# Interface substitutions in a nanobody against a Bacillales four-helix bundle protein

## The starting design and its site

The starting design was a 124-residue nanobody (VHH), modelled against helices and adjoining loops of a four-helix bundle protein from Bacillales.

Target sequence: MTVFAKCRDLIAYTFQITNNTTRFPKRIRFTVTNRLQEMTLLMYENLLMANEIFPVDAEDVRERKRYQQKTLALSKQVLFLIELSLEQGRIEAGSASYWSGLVEEVQKLTGKWMQSDSRRFQNL

Starting nanobody sequence: QLQLVESGGGLVQAGGSLRLSCTASGRIWIMGWFRQGPGKEREFVASIDWIEGSTYYADSVKGRFTISRDNAKNTLYLQMNSLKSEDTAVYYCAKSLLSFIFEGDIPTDGFDVWGKGTRVTVSS

Residues were numbered sequentially along each chain, without an antibody numbering scheme. All structures and changes in binding were computed, and none was measured.

In the nanobody's first binding loop (CDR1), Arg27 lay against target Phe54, while Trp29 met target Phe54, Arg64, Arg120 and Phe121. Around CDR2, Asp49 and Glu52 formed salt bridges with target Arg120 and Arg119, respectively, and Ile51 rested on target Phe54 and Arg120.

CDR3 supplied the remaining contacts. The backbone of Leu97 hydrogen-bonded to target Asn51, and Leu98 covered target Thr2 and Phe4. Ser99 hydrogen-bonded through its backbone to target Asn51 and Arg120, and through its side chain to target Asn51 and Arg64. Phe100 sat against target Lys112, Trp113 and Ser116, and Phe102 against target Leu109 and Lys112. Asp105 shared a backbone hydrogen bond with target Met1.

Each mutant was built on, and ranked against, the best design so far, termed the template.

## CDR3 along the target helices and N terminus

With Leu98→Glu and Phe100→Leu, binding was expected to decrease relative to the template. The mutant could not be placed reliably on the target, so its contacts were unknown. A charge replaced the hydrophobic side chain beside target Phe4, and the aromatic ring beside target Trp113 was removed. Either could have been costly, and the starting design remained the template.

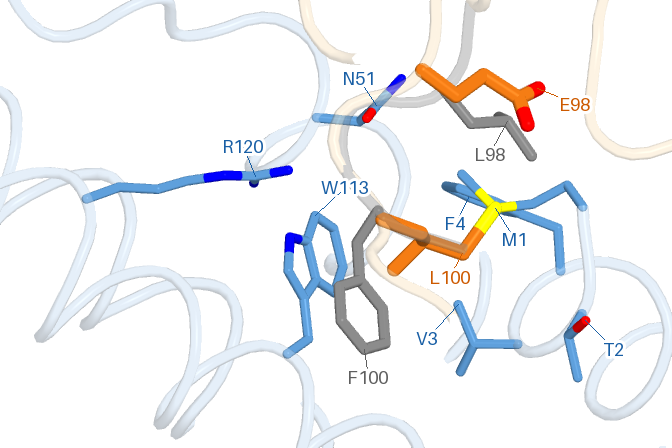
Leu98→Glu and Phe100→Leu near target Thr2, Phe4 and Trp113, with old side chains in gray, new ones in orange and target residues in blue. In every panel, a dashed line is a polar contact in that particular model; the text goes by what most predictions agree on, which may be fewer bonds.

With Phe102→Asp included, the nanobody was predicted to outbind the template. Aspartate preserved the contacts that phenylalanine had made with target Leu109 and Lys112 and added a salt bridge to that lysine. Since nothing else was substituted, the result suggested that a complementary charge suited this spot better than a large hydrophobic ring. This mutant became the template.

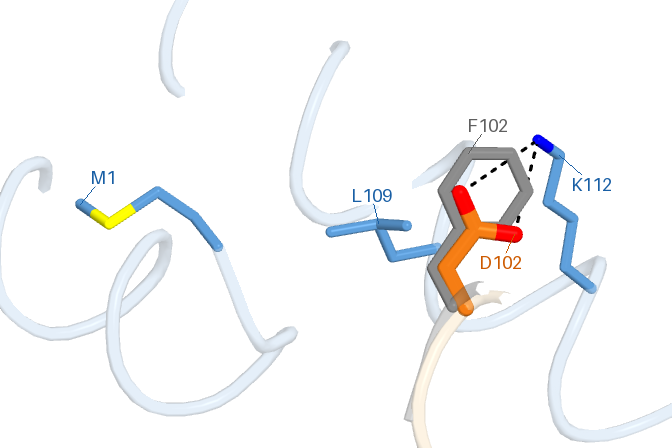
Phe102→Asp beside target Met1, Leu109 and Lys112.

By the model's reckoning, the Pro107→Leu mutant was about as good a binder as the template. Proline had only grazed target Met1 and Thr2, and leucine found no lasting contact, although nanobody Asp105 now leaned on target Met1. Position 107 appeared peripheral, and the substitution was not carried forward.

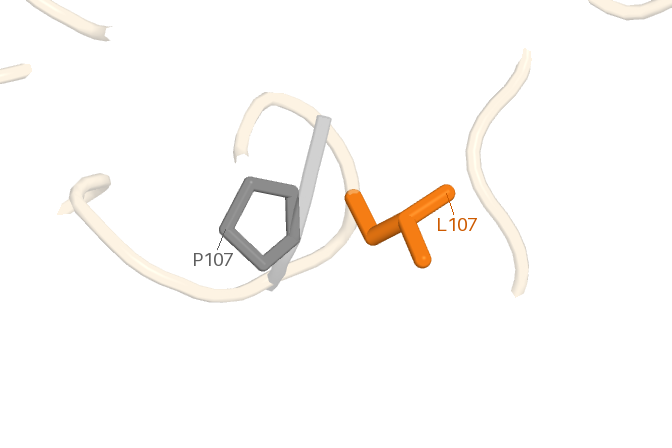
Pro107→Leu, with the template overlaid on the mutant's pose and no target residue near enough to be drawn.

## Target arginines, aromatic residues and the interface rim

Binding was evaluated for Glu52→Trp with Asp105→Ile, a pair predicted to hurt it. Tryptophan lay against target Arg119 and Arg120 but could not reproduce the glutamate's salt bridge to the former. Ile105 lost the hydrogen bond to the backbone of target Met1, and nanobody Trp29 parted from target Arg64. Removing acidic groups near a basic surface was a plausible cause, though the substitutions were not separated. Neither was kept.

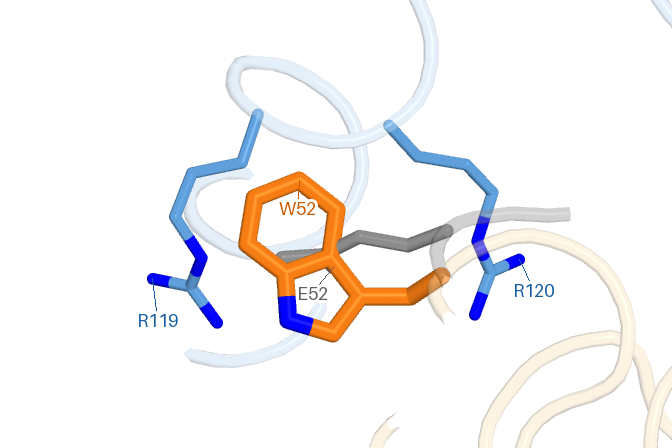
Glu52→Trp beside target Arg119 and Arg120.

Carrying Phe100→Asp and Pro107→Tyr, the nanobody was modelled as binding worse than the template. Asp100 still touched target Trp113 but left target Lys112 and Ser116 for Thr2, Val3 and Phe4, hydrogen-bonding to the valine's backbone. Tyr107 made no persistent contact.

The surrounding interface rearranged. The backbones of nanobody Ser99 and Ile101 gained hydrogen bonds to target Trp113 and Arg120, respectively, and Asp102 gained a salt bridge to target Arg119 while leaving target Leu109. Nanobody Trp29 lost its packing against target Arg120, as did Glu52 against target Arg119. The new polar contacts apparently did not compensate, consistent with Phe100 helping to seat the loop. The template was retained.

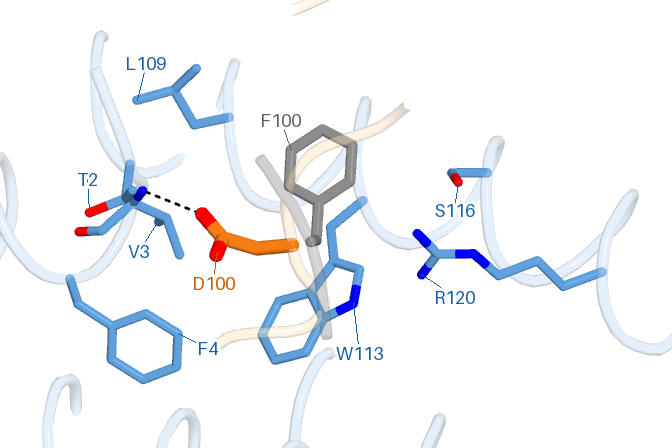
Phe100→Asp among target Thr2, Val3, Phe4, Trp113 and Ser116.

For Trp29→Tyr, the prediction was reduced binding. Tryptophan had spanned target Phe54, Arg64, Arg120 and Phe121. Tyrosine stayed against target Phe54 and hydrogen-bonded to target Arg64 and the backbone of target Ile53. Nanobody Ile51 also reached target Phe121, and Ser99 gained a hydrogen bond to target Trp113. The broad indole surface was probably worth more than these additions, and Trp29 was kept.

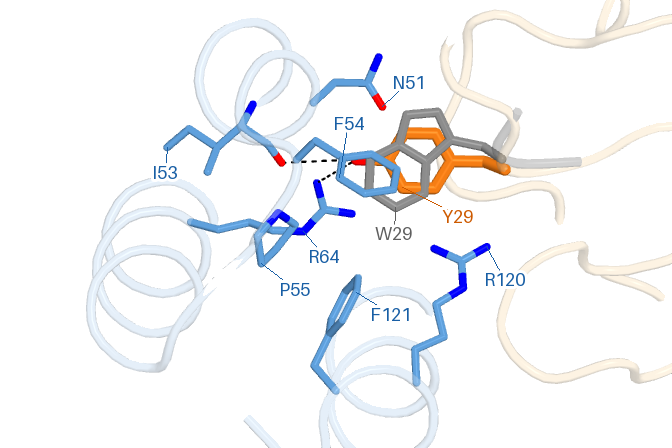
Trp29→Tyr among target Ile53, Phe54, Arg64, Arg120 and Phe121.

Once Pro107→Leu was combined with Gly110→Ser, binding was expected to stay about level with the template. Leucine again gave up proline's faint contact with target Met1 and Thr2, while serine, like glycine, only brushed target Thr2. Little changed at the interface, and neither substitution was adopted.

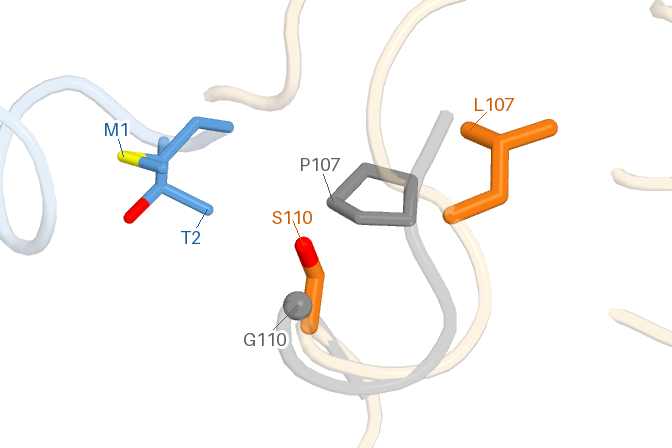
Pro107→Leu and Gly110→Ser near target Met1 and Thr2.

With Leu97→His and Gly110→Arg included, the nanobody was predicted to underperform the template. In that template, Leu97 made only marginal contact with target Asn51, as did Gly110 with target Thr2. His97 formed a backbone hydrogen bond to the asparagine, and Arg110 settled against the threonine. Nanobody Ile51 and Glu52 also gained contacts with target Phe121 and Arg120, respectively. These gains did not explain the decline, although added positive charge may have been unfavorable near a basic site. The pair was set aside.

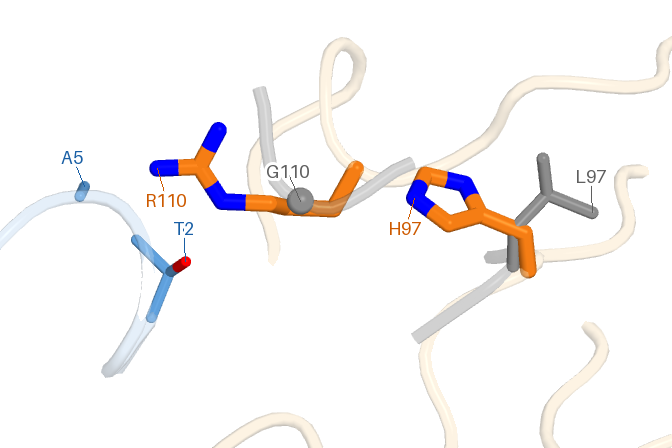
Leu97→His and Gly110→Arg, shown with target Thr2 and Ala5.

## CDR2 and the CDR3 flanks

In the model's estimate, the mutant with Glu52→Asp and Gly104→Asp was a stronger binder than the template. The shorter acid at position 52 gave up its packing and salt bridge with target Arg119 and lay against target Arg120 instead. Where glycine had made no stable contact, Asp104 formed a salt bridge with target Lys112. Nanobody Trp29 lost contact with target Arg64.

Further charge pairing at the lysine was a reasonable explanation, but neither substitution was tested alone. The bridge to target Arg119 appeared dispensable in this combination. Both substitutions entered the template.

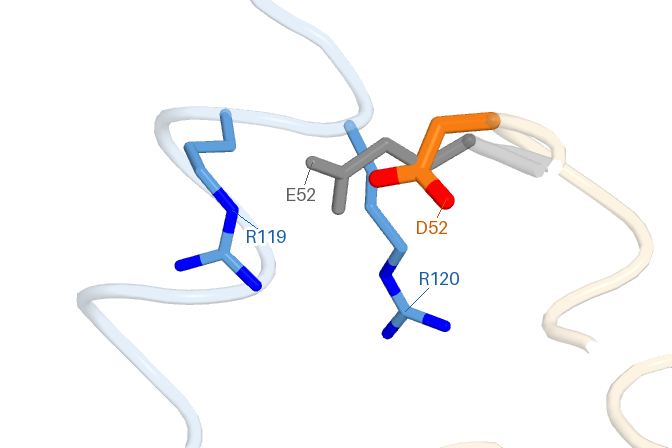
Glu52→Asp beside target Arg119 and Arg120.

Leu98→Ile and Pro107→Asn were evaluated together and were computed to help binding. Isoleucine covered target Thr2 and Phe4, as leucine had. Pro107 had rested on target Met1 in this template, whereas asparagine scarcely reached it. The contacts offered no clear reason for the gain, which may have involved side-chain fit or loop conformation. Both substitutions were carried forward.

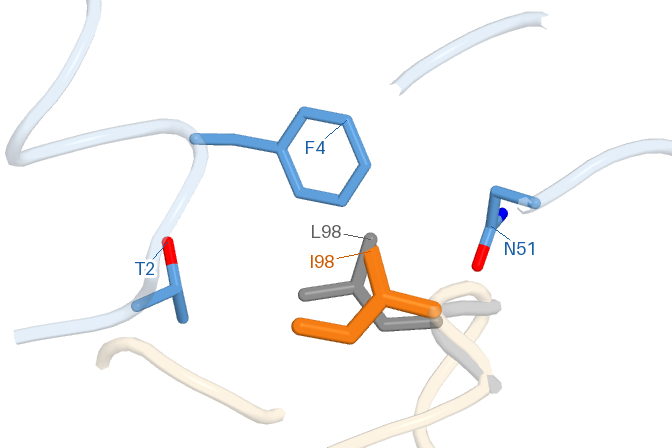
Leu98→Ile near target Thr2, Phe4 and Asn51.

## The surface around target Asn51, Phe54 and Arg120

Bearing Trp29→His and Asn107→Met, the nanobody was predicted to bind worse than the template. Histidine retained contact with target Phe54 but not with target Arg120 or Phe121, and nanobody Asp52 also parted from that arginine. Met107 lost asparagine's light touch on target Met1, against which nanobody Asp105 now packed. The smaller ring at position 29 was the likelier liability, and the template was unchanged.

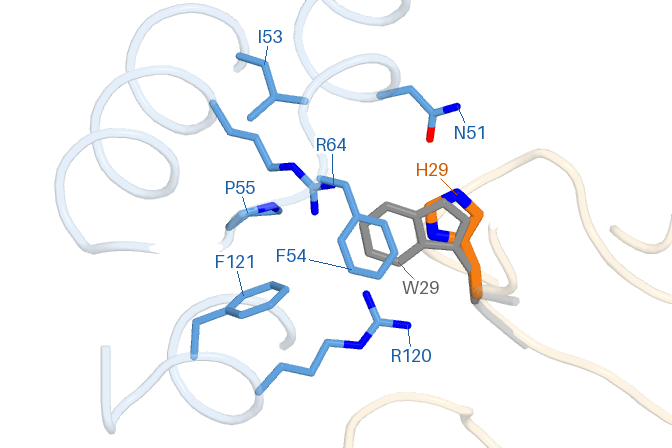
Trp29→His among target Phe54, Arg64, Arg120 and Phe121.

For Asp49→Ile with Ser99→Tyr, the prediction was greatly reduced binding. No dependable bound structure emerged, so only the former contacts could be interpreted. Isoleucine could not maintain the salt bridge to target Arg120, and tyrosine was probably too large for the place where serine had hydrogen-bonded to target Asn51, Arg64 and Arg120. Their shares of the loss were unresolved, and both were discarded.

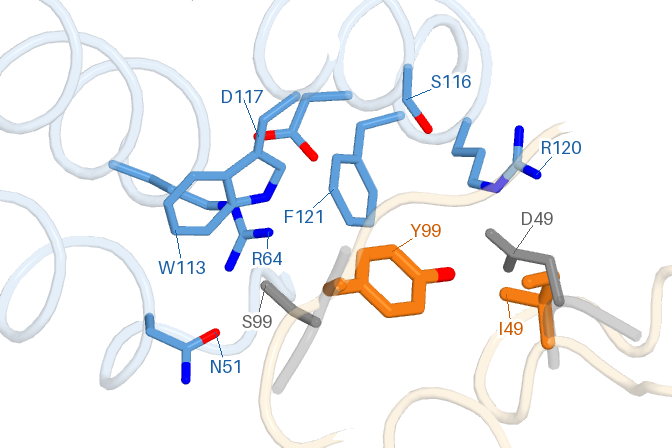
Asp49→Ile and Ser99→Tyr near target Asn51, Arg64, Trp113 and Arg120.

With Ser99→Arg alone, binding was expected to fall far below that of the template. This mutant also lacked a reliable pose, showing that a substitution at position 99 sufficed to unsettle the modelled complex. A long cationic side chain presumably could not reproduce serine's close hydrogen bonds to target Asn51 and Arg64, and may have been repelled by the target's arginines. Ser99 was retained.

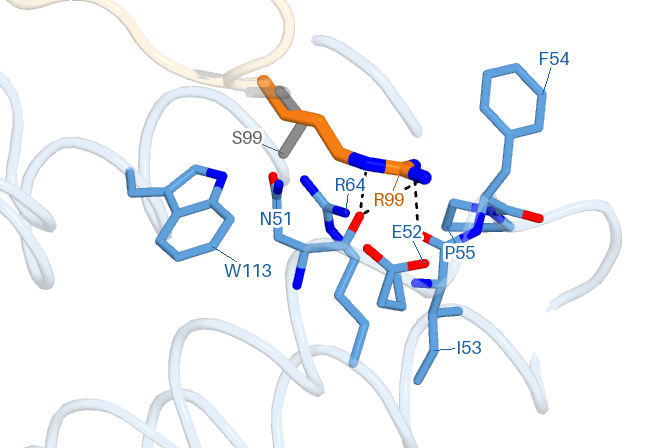
Ser99→Arg among target Asn51, Phe54, Arg64 and Trp113.

When Asp52→Trp and Asp105→Trp were included, the nanobody was predicted to underperform the template. Position 52 shifted from target Arg120 to target Arg119 and Gln122. Trp105 lay against target Met1 in place of the hydrogen bond to its backbone, and nanobody Trp29 regained target Arg64. As in the earlier mutant at these positions, hydrophobic bulk seemed a poor exchange for the acidic pair. Neither tryptophan was kept.

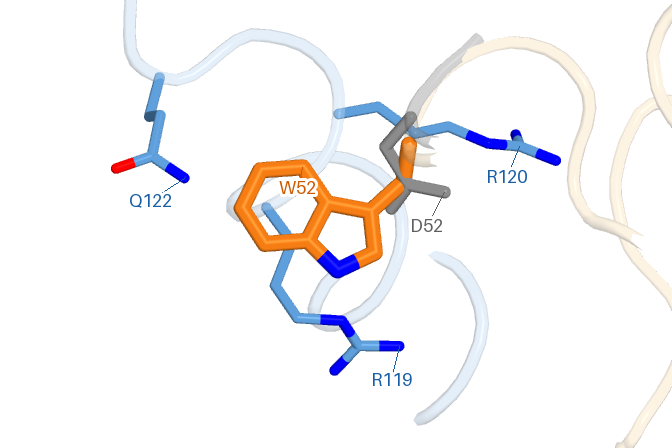
Asp52→Trp beside target Arg119, Arg120 and Gln122.

By the model's reckoning, the mutant with Ser99→Trp and Asp104→Trp was a much weaker binder than the template. Its placement on the target was too uncertain to assign contacts. The substitutions removed both the hydroxyl that had engaged target Asn51 and Arg64 and the carboxylate that had paired with target Lys112. Crowding at position 99 would fit the other large residues tried there, although position 104 could have contributed. The template stood.

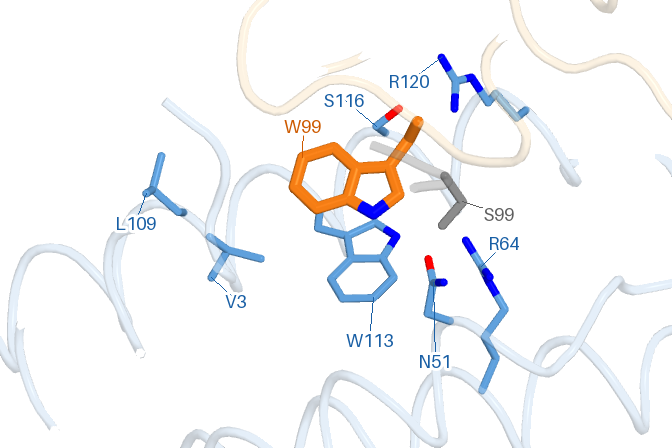
Ser99→Trp among target Asn51, Arg64, Trp113 and Arg120.

Binding was assessed for Trp29→Tyr with Phe100→Tyr, which together were computed to impair it. Tyr29 again touched target Phe54 and hydrogen-bonded to target Arg64 and the Ile53 backbone, without tryptophan's reach to target Arg120 and Phe121. Tyr100 preserved the contacts with target Lys112, Trp113 and Ser116. Elsewhere, packing was lost between nanobody Ile51 and target Phe54, and between nanobody Asp102 and target Lys112. Because Trp29→Tyr alone had been unfavorable, no separate penalty could be assigned to Tyr100. Neither was adopted.

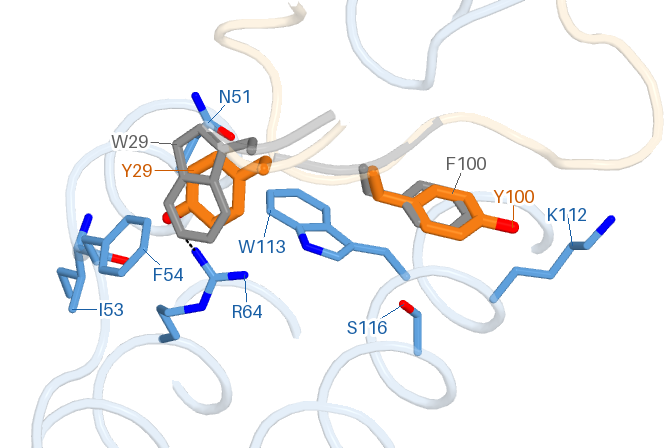
Trp29→Tyr and Phe100→Tyr with target Ile53, Phe54, Arg64, Lys112, Trp113 and Ser116.

Carrying Trp29→Gln and Asn107→Met, the nanobody was predicted to bind far worse than the template. Glutamine held on to target Phe54 but lost target Arg120 and Phe121. Met107 again had no stable partner, while nanobody Asp105 rested on target Met1. The corresponding histidine mutant, built on the same template, had suffered less, suggesting that even a small aromatic ring suited position 29 better than a flexible amide. The template was retained.

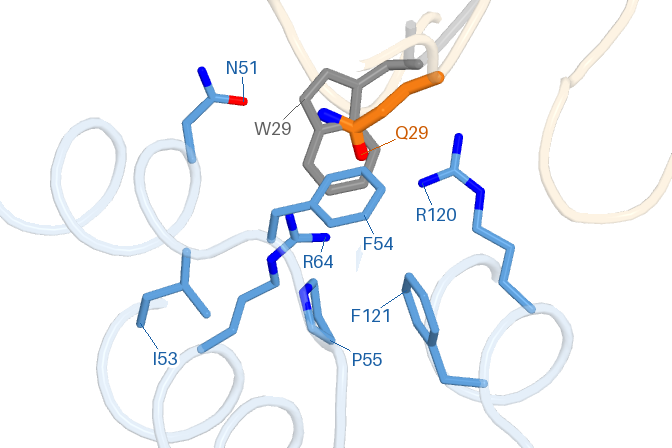
Trp29→Gln among target Phe54, Arg64, Arg120 and Phe121.

## The interface as a whole

The highest-ranked design carried Glu52→Asp, Leu98→Ile, Phe102→Asp, Gly104→Asp and Pro107→Asn. It was predicted to bind far better than the starting design, and its interface was modelled with moderate confidence.

Final nanobody sequence: QLQLVESGGGLVQAGGSLRLSCTASGRIWIMGWFRQGPGKEREFVASIDWIDGSTYYADSVKGRFTISRDNAKNTLYLQMNSLKSEDTAVYYCAKSLISFIDEDDINTDGFDVWGKGTRVTVSS

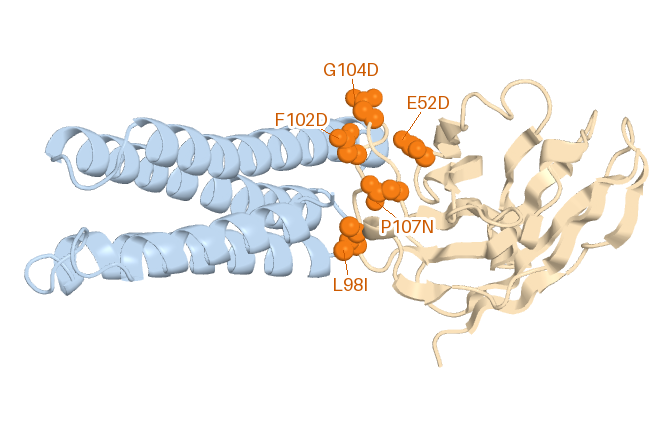
The whole final complex, with the target in pale blue, the nanobody in pale orange and side chains that differ from the start as orange spheres.

The predictions favored a binder with a small polar residue and aromatic anchors at its core. Ser99 hydrogen-bonded to target Asn51, Arg64 and Arg120, and every mutant with a large residue there ranked far lower. Tryptophan was preferred at position 29, where it spanned target Phe54, Arg120 and Phe121. An aromatic ring at position 100, against target Trp113, and a branched hydrophobic residue at position 98, against target Phe4, also appeared favorable, though only paired substitutions tested them.

Around this core, the predictions favored acidic side chains facing the target's basic residues. The clearest case was Asp102 opposite target Lys112. Support for Asp104 at the same lysine, Asp49 and Asp52 near target Arg120, and Asp105 at the target's N terminus came from combined substitutions. Nanobody positions 107 and 110 tolerated some variation. The changes to avoid, on these predictions, were bulk at position 99, a smaller side chain at position 29, and the exchange of interface acids for large hydrophobic residues.